User: A tryptophan lies among the strands of a site on a NIPSNAP domain-containing protein from Paenibacillaceae. What does an 88-residue minibinder need to bind there?

Target: MKGRGAMFKCFVEYRIASEHCSAYTQWMKARLVDNPHVHLYEGTEQPGLYVEVWEAATEGAAEQMKKERCDERSAWHEMTCWVPGGPSKVHAWIFRAV

Starting binder: MEKLLIFPKDSSPEDTLEYKLKNAKPGSPLRIYIIEGDKFVIFRIDGKFYGYPIDKENKELIKAVKEAKKILKKKGNVSVEERKLKPQ

In silico complex, binder last:
């Protein structure tokens, strides 16, 4: 049986300190160019609140995406310096689409 | 029209939003992520995220949020935080 579109999603939530939002936005735009499976959202009434939705076809792919997204050795870790409270305040969760 | 149901990977599709809301631990905040453009609403209940399908006019989204708030108001000691998100 073959997968049909995005069977899994990885939800990543965090806040960016207001003094760092310009640096974050520039950094994140560059990341998104190379990661078309990642969709970014910003809070309409909560400046600095961001949510990433990562699309994955399989559970294994979603687990690897979550692992990479939260790995302190990956380039993604760079943004945690802009998050109040640091890396522990970047929350990631995997959803199964049905 | 296809309805996308999004559940935590470790939950059963038979689990309902109503069940999760009714059994939420007292004192835990309910966070509702409203992702604009008729994609979905995500509820964070007891530290876990649950997806809810929405229709193209957001009427089902509005109804789901209103019903969630009504259920939690009956429980009392519960706070609700809404987080409306738009695409970047």
């Amino acid at each position: 049986m073959k997968g049909r579109g995005a069977m899994f999603k990885c939800f990543v939530e965090y806040r960016i300190a207001s003094e760092h939002c310009s640096a974050y936005t520039q950094w994140m735009k560059a990341r998104l160019v190379d990661n078309p499976h990642v969709h970014l959202y910003e809070g309409t009434e909560q400046p600095g609140l961001y949510v990433e939705v990562w699309e994955a076809a399989t559970e294994g792919a979603a687990e690897q995406m979550k692992k990479e997204r939260c790995d302190e050795r990956s380039a993604w870790h760079e943004m945690t310096c802009w998050v109040p409270g640091g890396p522990s305040k970047v929350h990631a969760w995997i959803f199964r689409a049905v | 029209m296809e309805k996308l149901l999004i559940f935590p990977k470790d939950s059963s599709p038979e689990d309902t939003l109503e069940y999760k809301l009714k059994n939420a631990k007292p004192g835990s905040p309910l966070r509702i992520y409203i992702i604009e453009g008729d994609k979905f609403v995500i509820f964070r209940i007891d530290g876990k995220f649950y997806g809810y399908p929405i229709d193209k006019e957001n009427k089902e989204l509005i109804k789901a949020v209103k019903e969630a708030k009504k259920i939690l108001k009956k429980k009392g000691n519960v706070s609700v935080e809404e987080r409306k998100l738009k695409p970047q």

Model: Every structure and outcome here is computed from a modelled interface, not measured.

User: Binder Arg83 forms a salt bridge with target Glu13, touches Leu49 and lies near the like-charged Arg15. Which way does p.Arg83Leu shift affinity?

Model: Downward; affinity likely drops. No reliable pose emerges, but this parent may depend on the salt bridge.

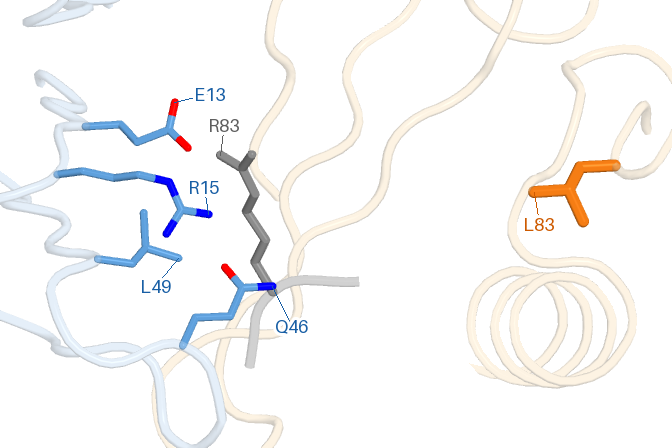
The p.Arg83Leu variant is overlaid on the earlier pose, old side chain gray, new orange, and target Glu13, Arg15, Gln46 and Leu49 blue. These views use one predicted model apiece and draw its polar contacts as dashes; the description keeps to bonds found in a majority of the models.

User: Binder Lys86 pairs backbones with target Glu42 and touches Thr44. Does p.Lys86Gln bind more tightly than the parent sequence?

Model: No, predicted binding is essentially unchanged. The pose is uncertain, though backbone pairing should not require lysine.

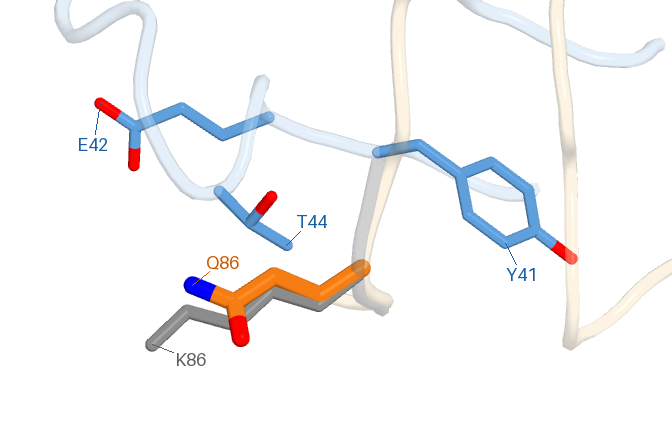
Here p.Lys86Gln appears with target Tyr41, Glu42 and Thr44.

User: Binder Ile42 rests against target Phe11 and Phe95, while Arg83 pairs with target Glu13. Could p.Ile42Leu + p.Arg83Phe cost some grip?

Model: Yes, the predicted grip loosens. There is no dependable pose, and the two effects cannot be separated.

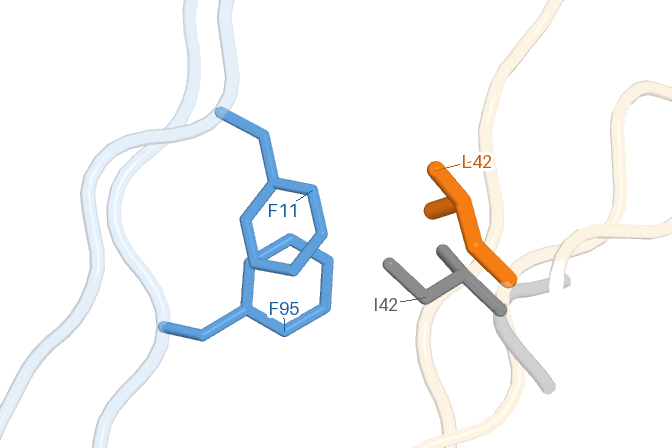
Target Phe11 and Phe95 accompany p.Ile42Leu.

User: Binder Phe49 contacts target Trp93 and Phe95, and Lys86 bonds to target Glu42. Predict the direction for p.Phe49Glu + p.Lys86Asp.

Model: Affinity likely falls. The placement is unresolved, but acids plausibly suit neither an aromatic patch nor a neighbouring glutamate.

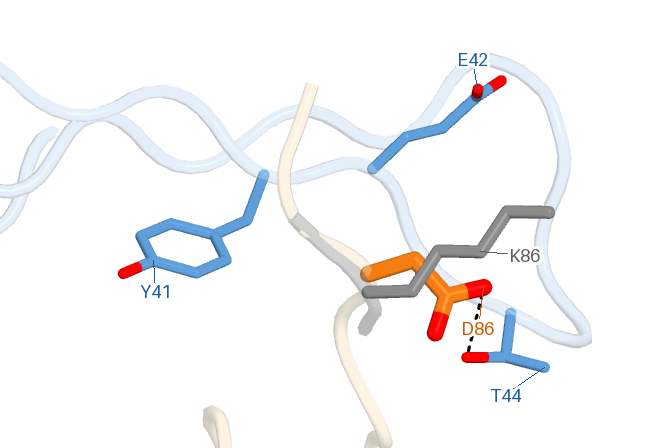
Here p.Lys86Asp appears with target Tyr41, Glu42 and Thr44.

User: Binder loop residue Pro8 grazes target Ile94 and Phe95. Does p.Pro8Gln bind more tightly?

Model: No, modelled binding is about the same. Glutamine finds no lasting contact, suggesting a peripheral position. The starting binder remains the parent sequence.

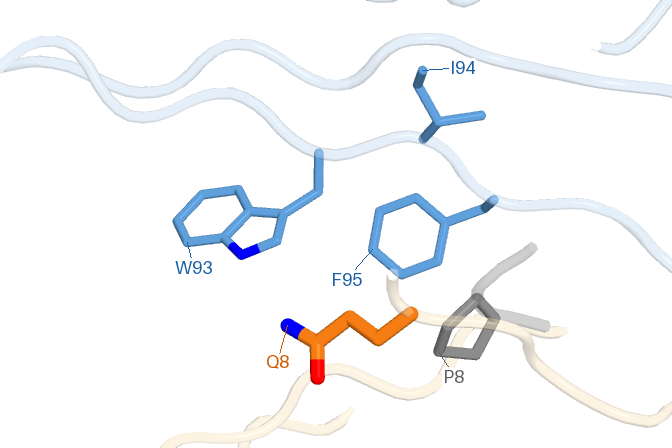
Target Trp93, Ile94 and Phe95 accompany p.Pro8Gln.

User: Binder Pro29 and Pro53, in the first and third strands, have no stable target contacts. Could p.Pro29Glu + p.Pro53Tyr cost grip?

Model: No, the predicted grip tightens greatly, and this becomes the parent sequence. The binder repositions. Glu29 stays uninvolved, while Tyr53 lies against target Lys9 and Ala97 and pairs backbones with Arg96 and Val98. Binder Gly51 also bonds to target Arg96, and binder Arg31 gains a salt bridge to Glu13. Binder Ile42 trades target Phe11 for Trp93, and the binder's opening loop loses some contacts.

Proline lacks a backbone amide hydrogen, so replacing it may let the strand pair with the target, although neither mutation is tested alone.

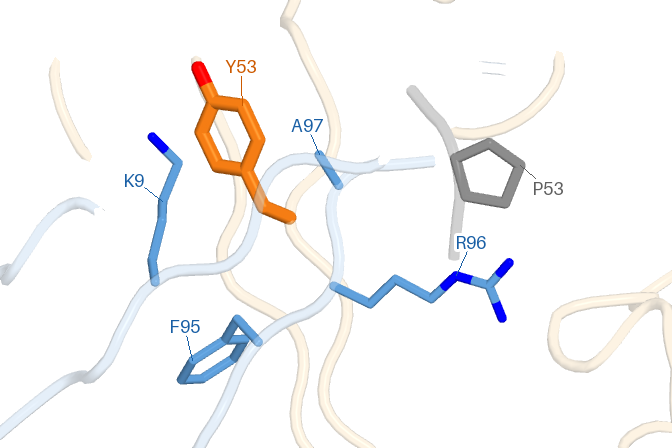
With the old binder overlaid on the new pose, p.Pro53Tyr appears with target Lys9, Phe95, Arg96 and Ala97.

User: Binder Leu85 touches target Tyr41, Glu42 and Val51, and binder Pro87 also meets Tyr41. Which way does p.Leu85Ile + p.Pro87Ile move affinity?

Model: It likely drops sharply. Both positions keep their partners, but binder Gly51 loses its bond to target Arg96. The local contacts do not explain so large a loss.

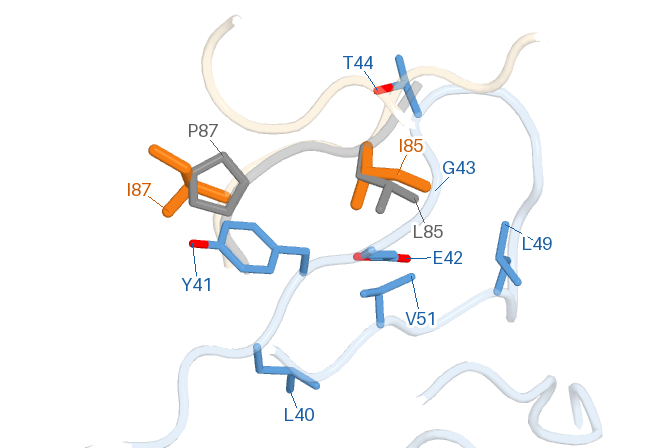
Target Leu40, Tyr41, Glu42, Gly43, Thr44, Leu49 and Val51 accompany p.Leu85Ile + p.Pro87Ile.

User: Binder Arg83 now touches target Gln46 while still bridging to Glu13. Does p.Arg83Phe alone bind more tightly?

Model: No; predicted binding is much weaker, with no trustworthy pose. This parent too may rely on the charge pair.

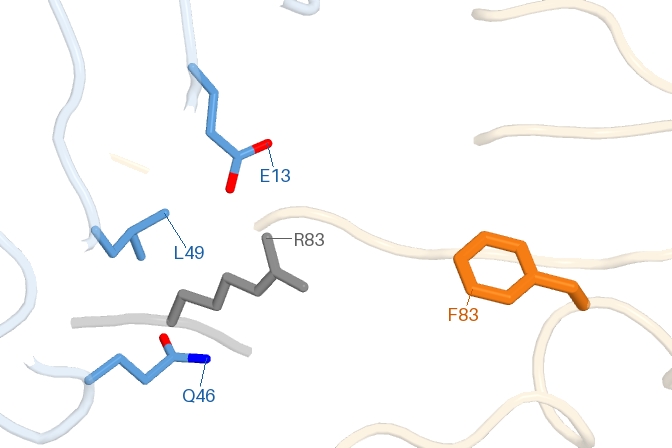
Overlaid on the earlier pose, p.Arg83Phe appears with target Glu13, Gln46 and Leu49.

User: Binder Tyr33 touches target Phe11 and hydrogen-bonds to Glu13, while Ile35 meets target Tyr41. Could p.Tyr33Leu + p.Ile35Val cost grip?

Model: Yes, the modelled grip loosens greatly. The Phe11 and Tyr41 contacts persist, but target Glu13 loses both the hydrogen bond and its salt bridge with binder Arg83, which may explain the drop.

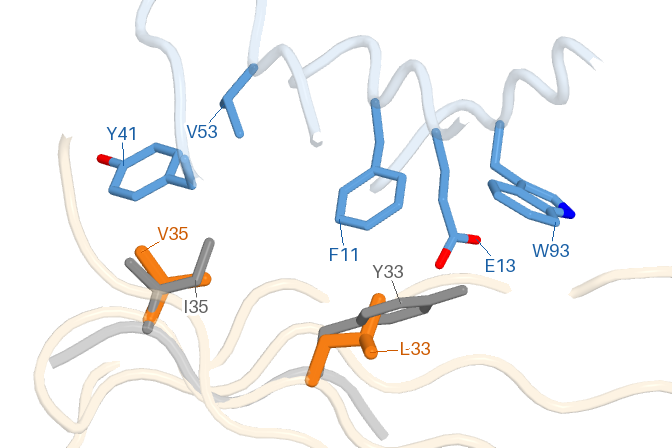
Target Phe11, Glu13, Tyr41, Val53 and Trp93 accompany p.Tyr33Leu + p.Ile35Val.

User: Predict the direction for p.Tyr33Leu alone, replacing that same partner of target Phe11 and Glu13.

Model: Affinity likely falls steeply, so this mutation suffices. Leucine reaches Phe11, but both links to Glu13 vanish again, and binder Phe40 leaves target Val53. The tyrosine hydroxyl probably helps organise the polar contacts around Glu13.

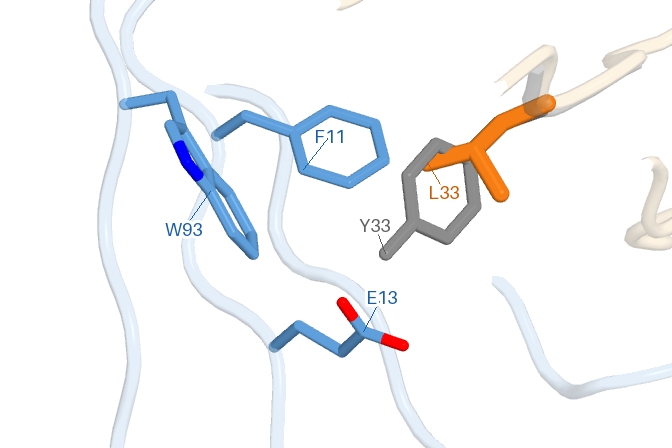
Here p.Tyr33Leu appears with target Phe11, Glu13 and Trp93.

User: Binder Phe40 sits against target Lys9, Phe11, Val53 and Phe95, and Arg83 bridges to target Glu13. Does p.Phe40Trp + p.Arg83Glu bind more tightly?

Model: No; computed binding is weaker. Trp40 keeps the same partners, while Glu83 hydrogen-bonds to target Gln46 and forfeits the salt bridge. Either charge reversal or added bulk could be responsible.

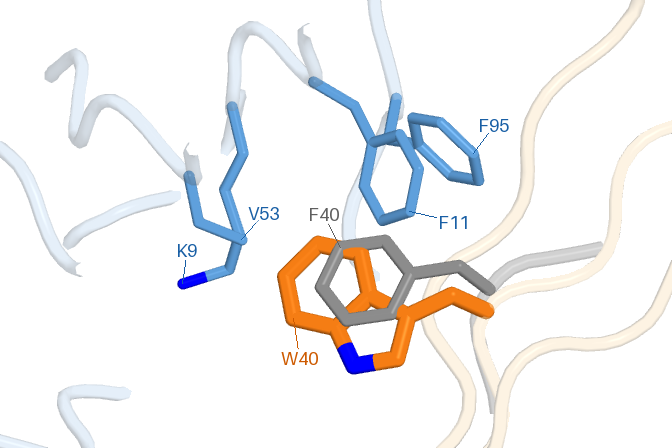
Target Lys9, Phe11, Val53 and Phe95 accompany p.Phe40Trp.

User: Binder Ile42 now contacts target Trp93 and Phe95, with Arg83 still on target Glu13. Could p.Ile42Leu + p.Arg83Phe cost this parent grip?

Model: Yes, a large loss is predicted. The binder shifts, Leu42 disengages, and Phe83 meets target Gln46 and Leu49. Binder Phe40 and Gly51 also lose contacts. Since p.Arg83Phe alone is very costly here, leucine need not be to blame.

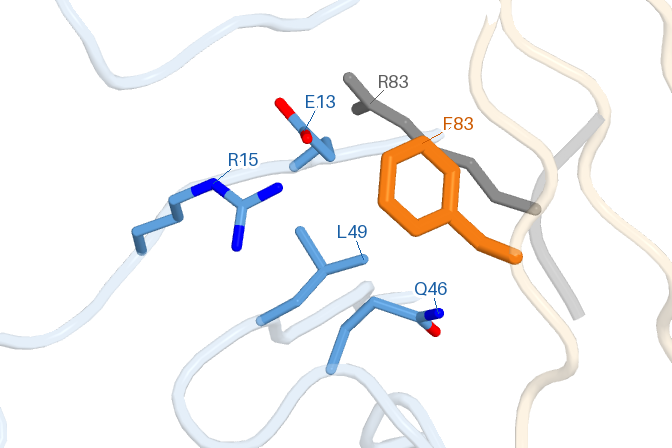
Here p.Arg83Phe appears with target Glu13, Arg15, Gln46 and Leu49.

User: Binder Phe49, in the third strand, leans on target Trp93. Which way does p.Phe49Tyr shift affinity?

Model: Upward; affinity likely rises, and the mutation joins the parent sequence. Tyr49 keeps the Trp93 contact, and binder Leu85 gains target Gly43. The hydroxyl has no evident target partner, so the reason is unclear.

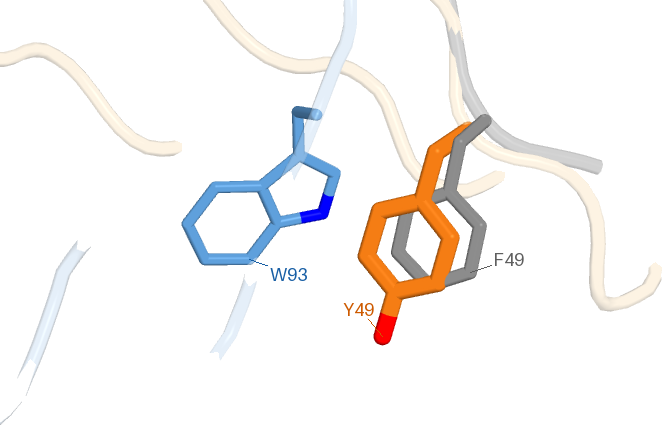
Target Trp93 accompanies p.Phe49Tyr.

User: Binder Tyr49 meets target Trp93, while Leu85 touches target Tyr41, Glu42, Gly43, Leu49 and Val51. Does p.Tyr49Leu + p.Leu85Tyr bind more tightly?

Model: No; weaker binding is expected. Tyr85 keeps those neighbours and adds a hydrogen bond to target Glu13, but the new leucine scarcely reaches Trp93, and binder Asp38 loses a salt bridge to target Arg4. These losses may outweigh the added bond.

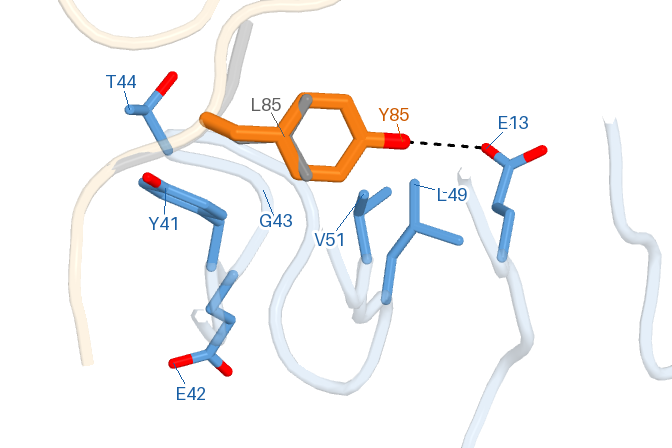
Here p.Leu85Tyr appears with target Glu13, Tyr41, Glu42, Gly43, Thr44, Leu49 and Val51.

User: Binder Ile42 touches target Trp93 and Phe95, and Lys84 makes backbone hydrogen bonds with target Thr44. Could p.Ile42Leu + p.Lys84Thr cost grip?

Model: No, the predicted grip tightens, and both enter the parent sequence. The contacts are unchanged and offer no explanation. Threonine's preference for strands or leucine's different shape might help.

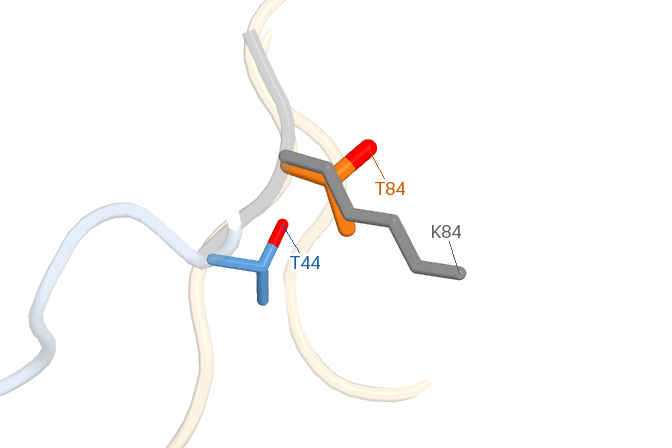
Target Thr44 accompanies p.Lys84Thr.

User: Binder loop residue Asp55 brushes target Lys2, and Arg83 pairs with target Glu13 near Arg15. Predict the direction for p.Asp55Glu + p.Arg83Phe.

Model: Neither direction; affinity is likely unchanged, so the parent sequence stays. Glu55 touches target Gly3, and Phe83 exchanges the salt bridge for contact with target Gln46 and Leu49. This parent may depend less on arginine, or Glu55 may compensate.

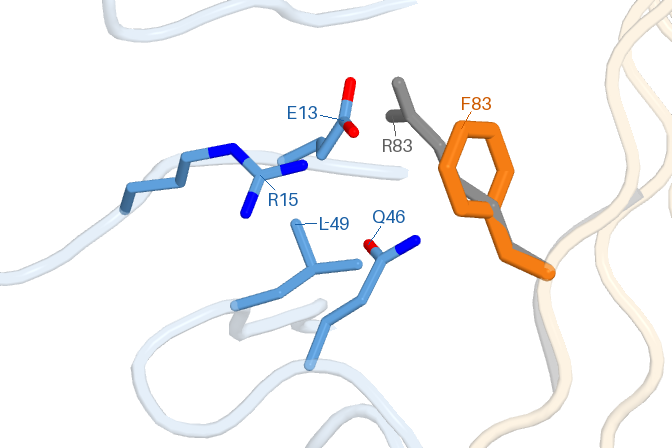
Target Glu13, Arg15, Gln46 and Leu49 accompany p.Arg83Phe.

User: Binder Leu42 contacts target Trp93 and Phe95, and binder Tyr49 shares Trp93. Does reverting both, p.Leu42Ile + p.Tyr49Phe, tighten binding?

Model: No; predicted binding is far weaker, although the partners stay the same. Fine fit against the aromatic patch may matter, but the contacts do not show how.

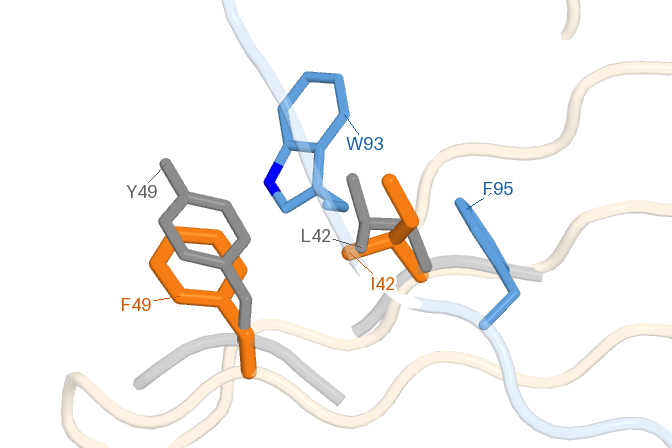
Here p.Leu42Ile + p.Tyr49Phe appears with target Trp93 and Phe95.

User: Which design comes out best overall?

Model: It carries p.Pro29Glu + p.Ile42Leu + p.Phe49Tyr + p.Pro53Tyr + p.Lys84Thr. Its interface is modelled with confidence, and it is predicted to bind far better than the start.

Final binder: MEKLLIFPKDSSPEDTLEYKLKNAKPGSELRIYIIEGDKFVLFRIDGKYYGYYIDKENKELIKAVKEAKKILKKKGNVSVEERTLKPQ

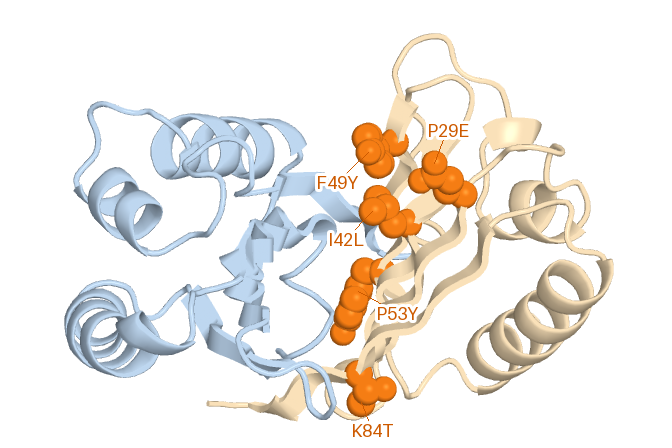
The final complex shows the target in pale blue, the binder in pale orange and the changed side chains as orange spheres.

User: What does this target want from a binder?

Model: The predictions favor backbone pairing along two stretches: binder Gly51 and Tyr53 with target Arg96 and Val98, and binder Thr84, Lys86 and Gln88 with target Thr44, Glu42 and Leu40. Proline at binder position 53 is probably best avoided.

They also favor aromatic and aliphatic cover, with binder Phe40, Leu42 and Tyr49 over the patch of target Phe11, Trp93 and Phe95, and binder Ile35, Leu85 and Pro87 against target Tyr41. Variants that remove the ring at binder position 49 or replace Leu85 fare worse, though always alongside another mutation.

Finally, they favor polar partners for target Glu13: a hydroxyl from binder Tyr33 and positive charges from binder Arg31 and Arg83. Avoid leucine at 33, and replace Arg83 cautiously, since its loss is tolerated only in the best parent, together with p.Asp55Glu.